The target was a type II toxin-antitoxin system HicA family toxin.

Target sequence: MPKLGPISLRVFIARMKKFGFAGPHQEGKHPYMVKETVTLTVPNPHDGEISQDLLIRLLRQAGITRAEWMNWEG

Starting antibody Fv, with VH and VL each numbered sequentially: VH: QVQLVQSGAEVKKPGSSVKVSCKASGYTFSYNFIHWVRQAPGQGLEWMGEIFPSKGIIDYNQRFKGRVTITADESTSTAYMELSSLRSEDTAVYYCARPTPKSDLSLAIWGQGTLVTVSS VL: DIVMTQTPLSLSVTPGQPASISCRSSQSLEDYIGDSGLHWYLQKPGQSPQLLIYEISNRFSGVPDRFSGSGSGTDFTLKISRVEAEDVGVYYCMQSAGNTITFGQGTKLEIK

A model of the two together, with the target as the first chain:
Amino acid sequence: MPKLGPISLRVFIARMKKFGFAGPHQEGKHPYMVKETVTLTVPNPHDGEISQDLLIRLLRQAGITRAEWMNWEG
Amino acid sequence: QVQLVQSGAEVKKPGSSVKVSCKASGYTFSYNFIHWVRQAPGQGLEWMGEIFPSKGIIDYNQRFKGRVTITADESTSTAYMELSSLRSEDTAVYYCARPTPKSDLSLAIWGQGTLVTVSS
Amino acid sequence: DIVMTQTPLSLSVTPGQPASISCRSSQSLEDYIGDSGLHWYLQKPGQSPQLLIYEISNRFSGVPDRFSGSGSGTDFTLKISRVEAEDVGVYYCMQSAGNTITFGQGTKLEIK
């Protein structure tokens, strides 16, 4: 089972794509990922890693439950 | 044609710094990771870190944290790796590499390599 | 860090014969982002590494079908069904499932 953070941006983006998000795209100053009507701004984490707290907020924005994230099997 | 073209070979003294460039062409530079990997003579491959050029988001191999600085210039589509406080064991070929859309987690495209020799 | 261990470190193979290279990770790669973080590279003499197999079993563009990859969890294998002279070089596995990317030590393949 994947750990819930901290994780690198590379791992986060790769995993978001496995949940069906497309991107990253840019239409302004901030790159984003999108699935159906859900849009998620790509984070700019301090020190290059997404903290557990930030990851929890990102998953909430993405509509992915902690259980779904923790049970991903590829 | 997707290409990564690196700067030329360098000879450095212990204690100095080196900055290697990696110019990208044929793709959208800002939204694709660039990785740095080195290889000491006769030895294996060692990942040094990666950058997502949009916003300059970096992750370093902990082994090099404090000595390596990775940057990117979106206007020239060029990534840089600077290694400071050089030692003889830093003698290596330094590669930049990137994924492709089909393979986000792999290193599909590699630069030609830059030999850095550290000697007294 | 996830340690990647390759065996053997050296192979000497008669042309036309099969070859098999093993890669073992110190932790399950499924525990990080599922199962797709394992890749194989060939570095021919004097060249940059080139991608052979990505995400365990997918051949990269232009890679002959005599190369195949398999495995899961902690145990992964690259097979070459019939070794040819152009296959000489050092083979590396790489994991990118963890936050730190790591390579195996390499397996040098030579022709007898």

All structures here were predicted, and the binding outcomes were computed from their interfaces rather than measured.

The first step, VL N99R in CDR-L3, was predicted to be beneficial and became the running best. Asn99 had rested against the target's Ile7 and Ser8 and hydrogen-bonded to the backbone of Pro6 and Ser8. Arginine kept a backbone hydrogen bond to target Arg10 but reached a different loop, bonding to the backbone of Asp47 and forming a salt bridge with Glu49. A long, positive side chain probably suited this acidic patch, although several VH contacts also shifted.

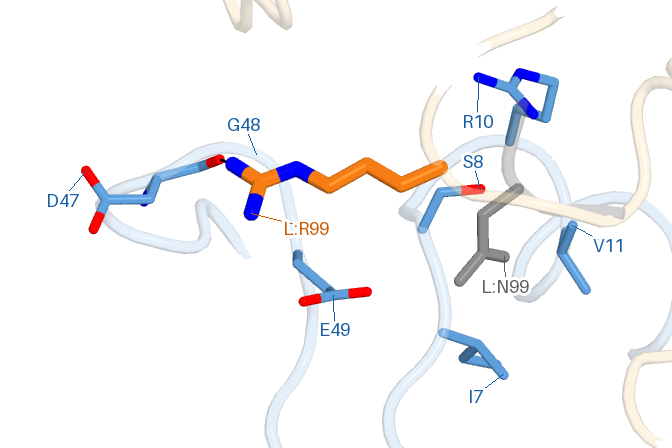
VL N99R, with the old side chain in gray, the new one in orange and target residues, including Ser8, Arg10, Asp47 and Glu49, in blue. Here and below, any dashes link polar atoms that lie close in one sampled model; some don't hold up in repeat predictions, and the text doesn't count them.

Combining VL D35S and VL E55S was expected to give a weaker binder, so neither was kept. Position 35 in CDR-L1 had no stable contact before or after, whereas Glu55 in CDR-L2 had made a salt bridge with target Lys18 that serine could not replace. That loss was the likelier cause, but the changes were not tried separately.

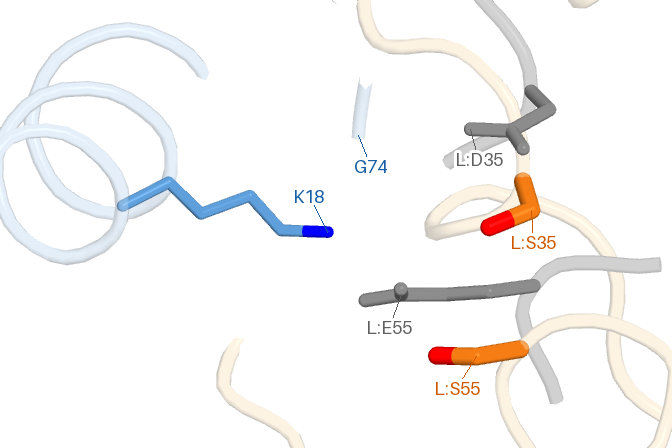
VL D35S and E55S, with target Lys18 and Gly74.

VL I33Y in CDR-L1 was predicted to be neutral, and isoleucine stayed. Ile33 had touched the target's Val11. The larger tyrosine lay against target Pro2, Ile7, Arg15 and Trp69, hydrogen-bonded to the backbone of Lys3 and Gly5, and used its own backbone to bond to Arg15. The contacts did not explain why this richer network brought no advantage.

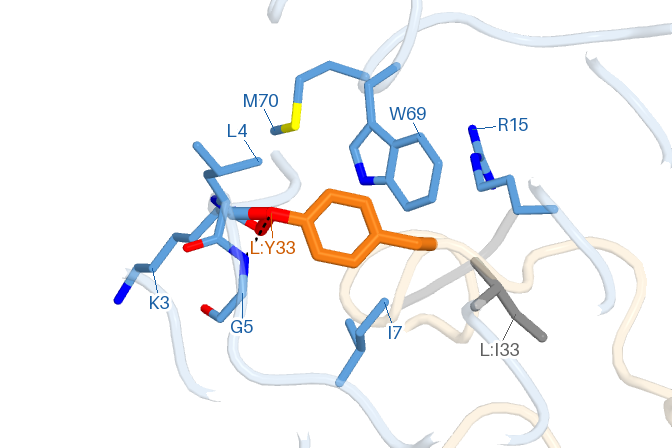
VL I33Y among target residues including Lys3, Gly5, Ile7, Arg15 and Trp69.

The next step, VL S96D, was predicted to be strongly deleterious and was dropped. Ser96 in CDR-L3 had hydrogen-bonded to target Arg10 through its backbone, and the variant could not be placed reliably on the target. An acid near an arginine can look attractive, but the existing bond came from the main chain, and a charged side chain may have disturbed the loop that presented it.

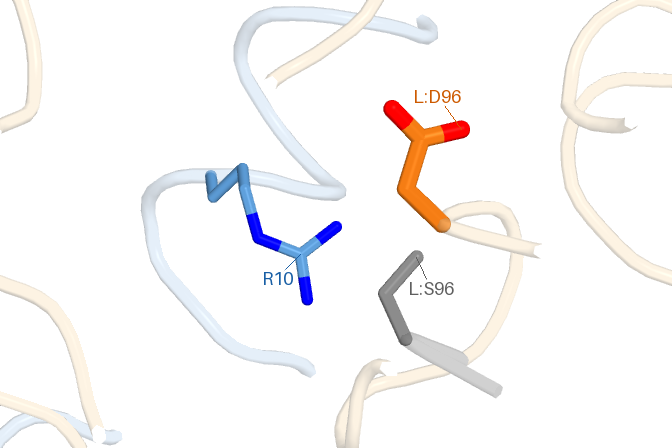
VL S96D beside target Arg10.

With VL Ser96 back in place, VH L105F was expected to make a much weaker binder and was also discarded. Leu105 in CDR-H3 had fitted against Arg10, Val11 and Ala14 on the target's helix. The variant yielded no trustworthy pose, so its contacts were unknown. Plausibly, the space over the small alanine accommodated leucine but not a rigid, bulkier ring.

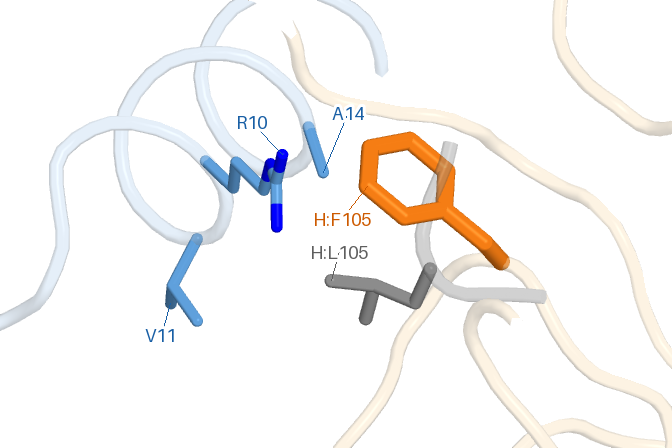
VH L105F with target Arg10, Val11 and Ala14.

Together, VH F33L and VH E50G were predicted to be highly deleterious, leaving the running best unchanged. Phe33 in CDR-H1 had covered the target's Leu9, Arg10 and Ile13, while Glu50 in CDR-H2 had formed a salt bridge with that same arginine. No dependable complex emerged. The pair shrank a nonpolar surface and removed a countercharge at once, so the damage could not be assigned to either.

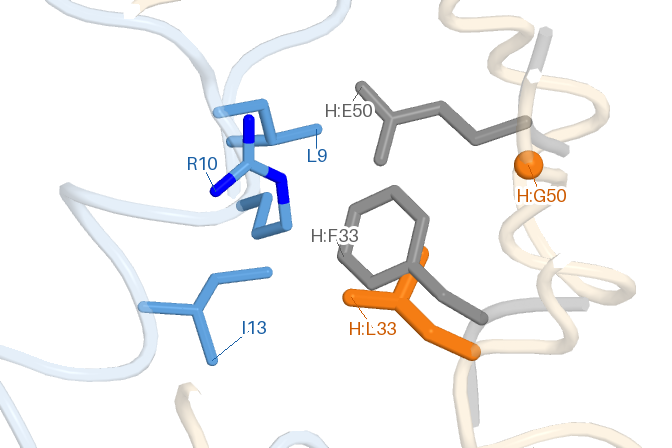
VH F33L and E50G near target Leu9, Arg10 and Ile13.

For VL Y32F in CDR-L1, the prediction was neutral, and the change was not carried forward. Tyrosine had only grazed target Arg15, while phenylalanine made a backbone hydrogen bond to it. The tyrosine hydroxyl therefore seemed to contribute little here.

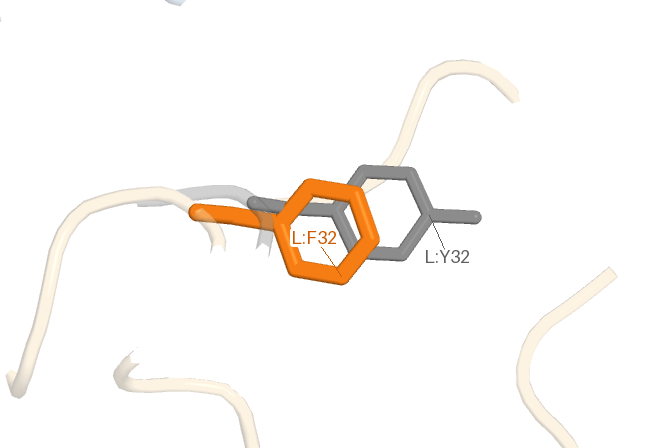
VL Y32F, with no target residue near enough to be drawn.

VH F33D was expected to produce a far weaker binder and was set aside. The ring that had met target Leu9, Arg10 and Ile13 gave way to a short acid, and the binding mode became uncertain. Since VH Glu50 was intact, this step showed that position 33 mattered in its own right. Any attraction to the arginine apparently failed to offset losing the ring and putting a charge beside two hydrophobic residues.

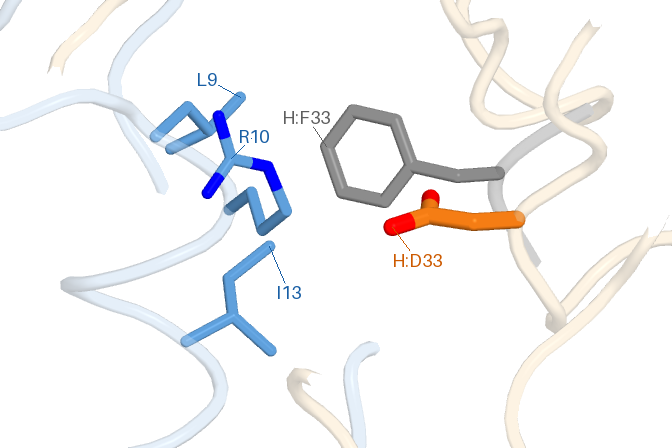
VH F33D with target Leu9, Arg10 and Ile13.

In CDR-H3, VH D104S was predicted to be severely deleterious, so aspartate was retained. Asp104 had sat against the target's Ala14 and formed a salt bridge with Lys17. The serine variant had no reliable pose, which suggested that this charge pair helped anchor the loop to the helix and that a neutral hydroxyl was no substitute.

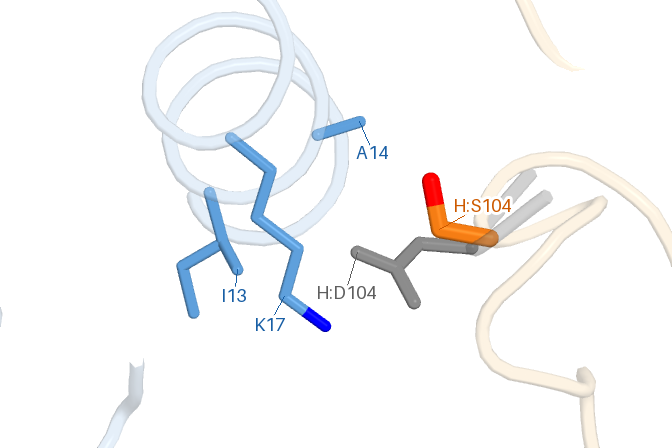
VH D104S laid onto the earlier design's pose, with target Ile13, Ala14 and Lys17.

The step pairing VH P101E with VL G34E was expected to give a stronger binder, and both changes entered the running best. VH position 101 made no lasting contact as either residue. VL Gly34 had made none either, but glutamate there reached the target's Val11 and formed salt bridges with Arg15 and Lys18. Matching this basic face of the helix was the most visible explanation, though replacing a proline in CDR-H3 could have helped indirectly.

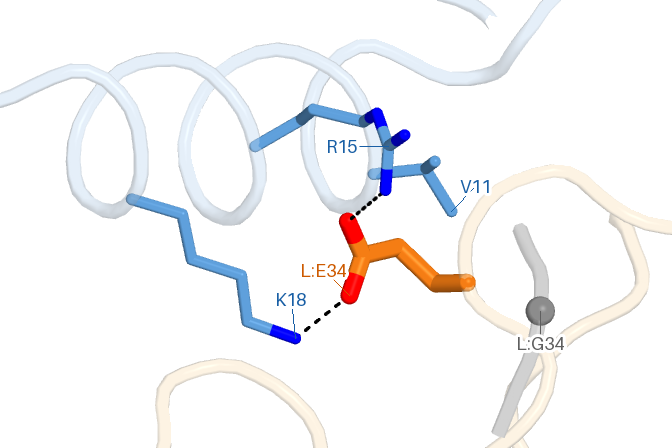
VL G34E with target Val11, Arg15 and Lys18.

On that background, VH F33Y was predicted to be deleterious and was not adopted. Tyrosine stayed on target Arg10 and added a hydrogen bond to its backbone, but lost contact with Leu9. VH Phe52 also left that leucine, and VH Lys55 let go of target Lys29 and His30. Like aspartate, though less drastically, the hydroxyl seemed to bring polarity to a site that preferred a plain ring.

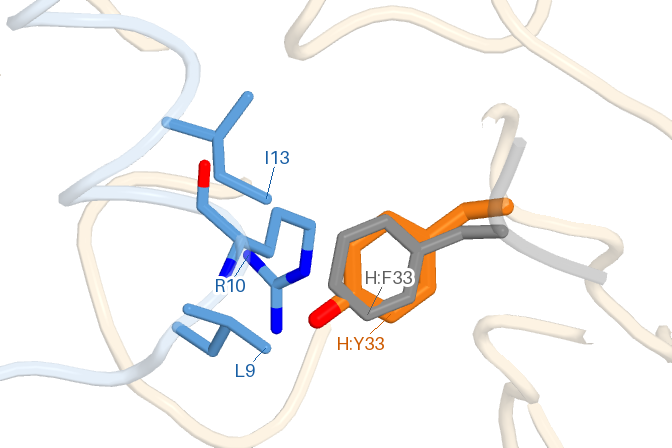
VH F33Y beside target Leu9, Arg10 and Ile13.

VH Y31F and VL Y32W, made together, were predicted to be beneficial and joined the running best. In CDR-H1, Phe31 kept the tyrosine's contacts with target His25 and Gln26 but not Pro24. In CDR-L1, where Tyr32 had by then only brushed target Pro2, tryptophan lay against Lys3. Nearby, VL Glu30 and Asp31 gained main-chain hydrogen bonds with the backbone of target Met1 and Lys3, respectively. The larger ring may have settled CDR-L1 along the target's N-terminus, but neither change was tested alone.

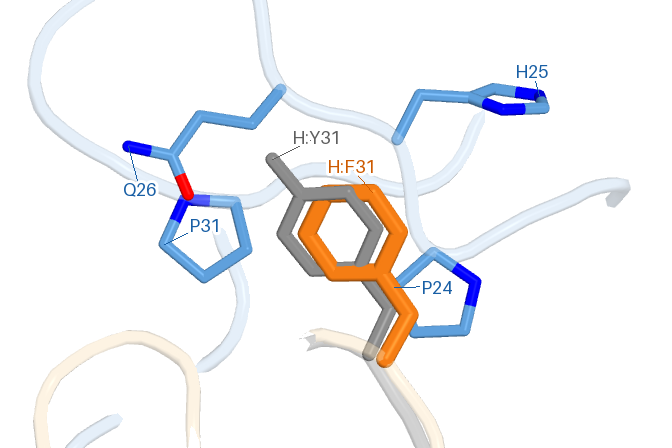
VH Y31F with target Pro24, His25, Gln26 and Pro31.

A variant carrying VH F52Y and VL E30R was expected to be a weaker binder, and the running best stood. Phe52 in CDR-H2 had contacted target Leu9, Pro24 and Pro31, whereas tyrosine kept Leu9 and traded the prolines for Ile13. VL Arg30 lost the backbone pairing with target Met1 and found no steady partner. Either the displaced ring or the charge reversal near the target's N-terminus could have been responsible.

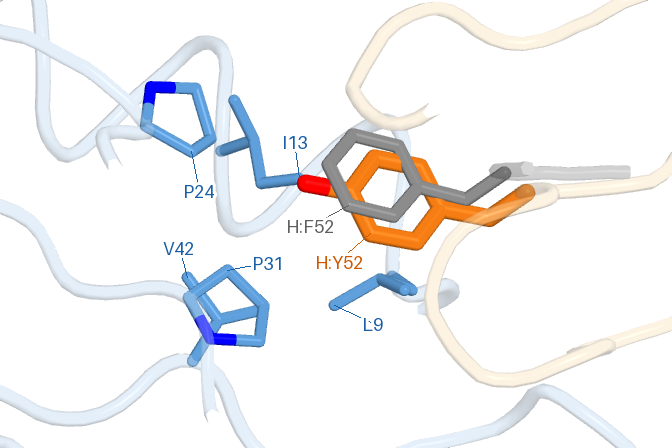
VH F52Y among target Leu9, Ile13, Pro24, Pro31 and Val42.

VL E30Y with VL G98H was predicted to be deleterious and was left out. His98 preserved the glycine's backbone hydrogen bond to target Arg10. Tyr30, however, lost the bond to target Met1, and VL Asp31 lost its bond to target Lys3. Both replacements of VL Glu30 thus loosened the N-terminal pairing, hinting that glutamate supported it, although each came with a second change.

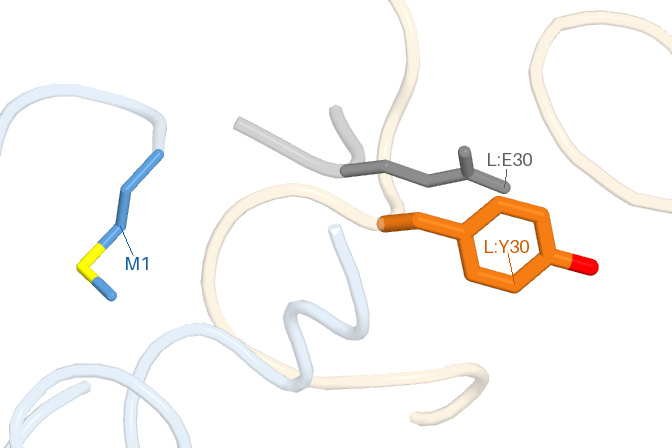
VL E30Y next to target Met1.

VH I57V plus VL T100V was expected to yield a weaker binder, and neither change was taken up. Ile57 in CDR-H2 had reached the target's Leu9 and Asn44, while the shorter valine held no stable contact. VL position 100 only skimmed target Arg10 with either side chain. Lost packing in CDR-H2 seemed the likelier cause, especially as VH Phe52 also parted from target Pro31 and VH Ser54 from target Gln26.

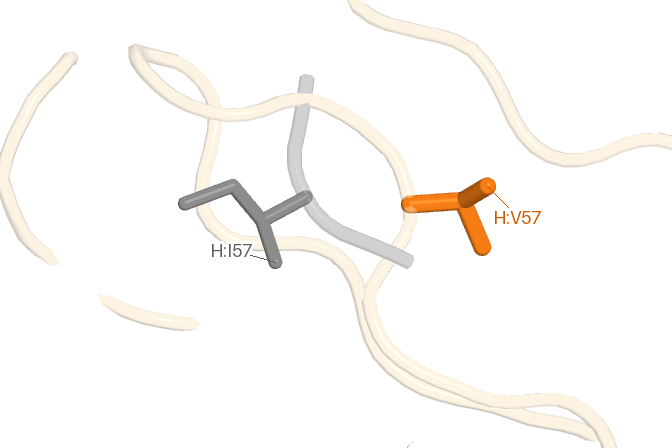
VH I57V, with the old binder laid onto the new pose and no target residue close enough to be drawn.

The best design overall carried VH Y31F and P101E along with VL Y32W, G34E and N99R. It was expected to be a much stronger binder than the start, and its interface was modelled with confidence.

Its sequence: VH: QVQLVQSGAEVKKPGSSVKVSCKASGYTFSFNFIHWVRQAPGQGLEWMGEIFPSKGIIDYNQRFKGRVTITADESTSTAYMELSSLRSEDTAVYYCARPTEKSDLSLAIWGQGTLVTVSS VL: DIVMTQTPLSLSVTPGQPASISCRSSQSLEDWIEDSGLHWYLQKPGQSPQLLIYEISNRFSGVPDRFSGSGSGTDFTLKISRVEAEDVGVYYCMQSAGRTITFGQGTKLEIK

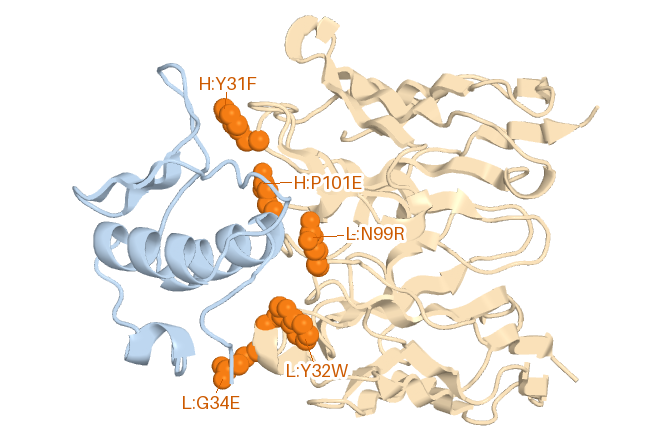
The whole final complex, with the target in pale blue, the binder in pale orange and side chains that differ from the start as orange spheres.

The predictions favored a binder built around the target's Arg10 and its helix. That arginine was held by an acid at VH 50, the backbone of VL Ser96, Gly98 and Arg99, and packing from VL Ile101. The neighboring nonpolar surface suited phenylalanine at VH 33 and leucine at VH 105 and, on the evidence of paired changes, phenylalanine at VH 52 and isoleucine at VH 57.

Around that core, they favored complementary charges: an acid at VH 104 for target Lys17 and arginine at VL 99 for target Glu49. Glutamates at VL 34, VL 55 and VH 101 had less direct support, since none was changed alone and none formed a salt bridge with the target in the final model, where VL Glu34 touched target Pro2 instead. At the edges, the preferred design set VH Phe31 against target His25 and Gln26, and VL Glu30, Asp31 and Trp32 along the target's N-terminus. The predictions argued against polar groups at VH 33, a bulky ring at VH 105, an acid at VL 96 and removal of the charge at VH 104.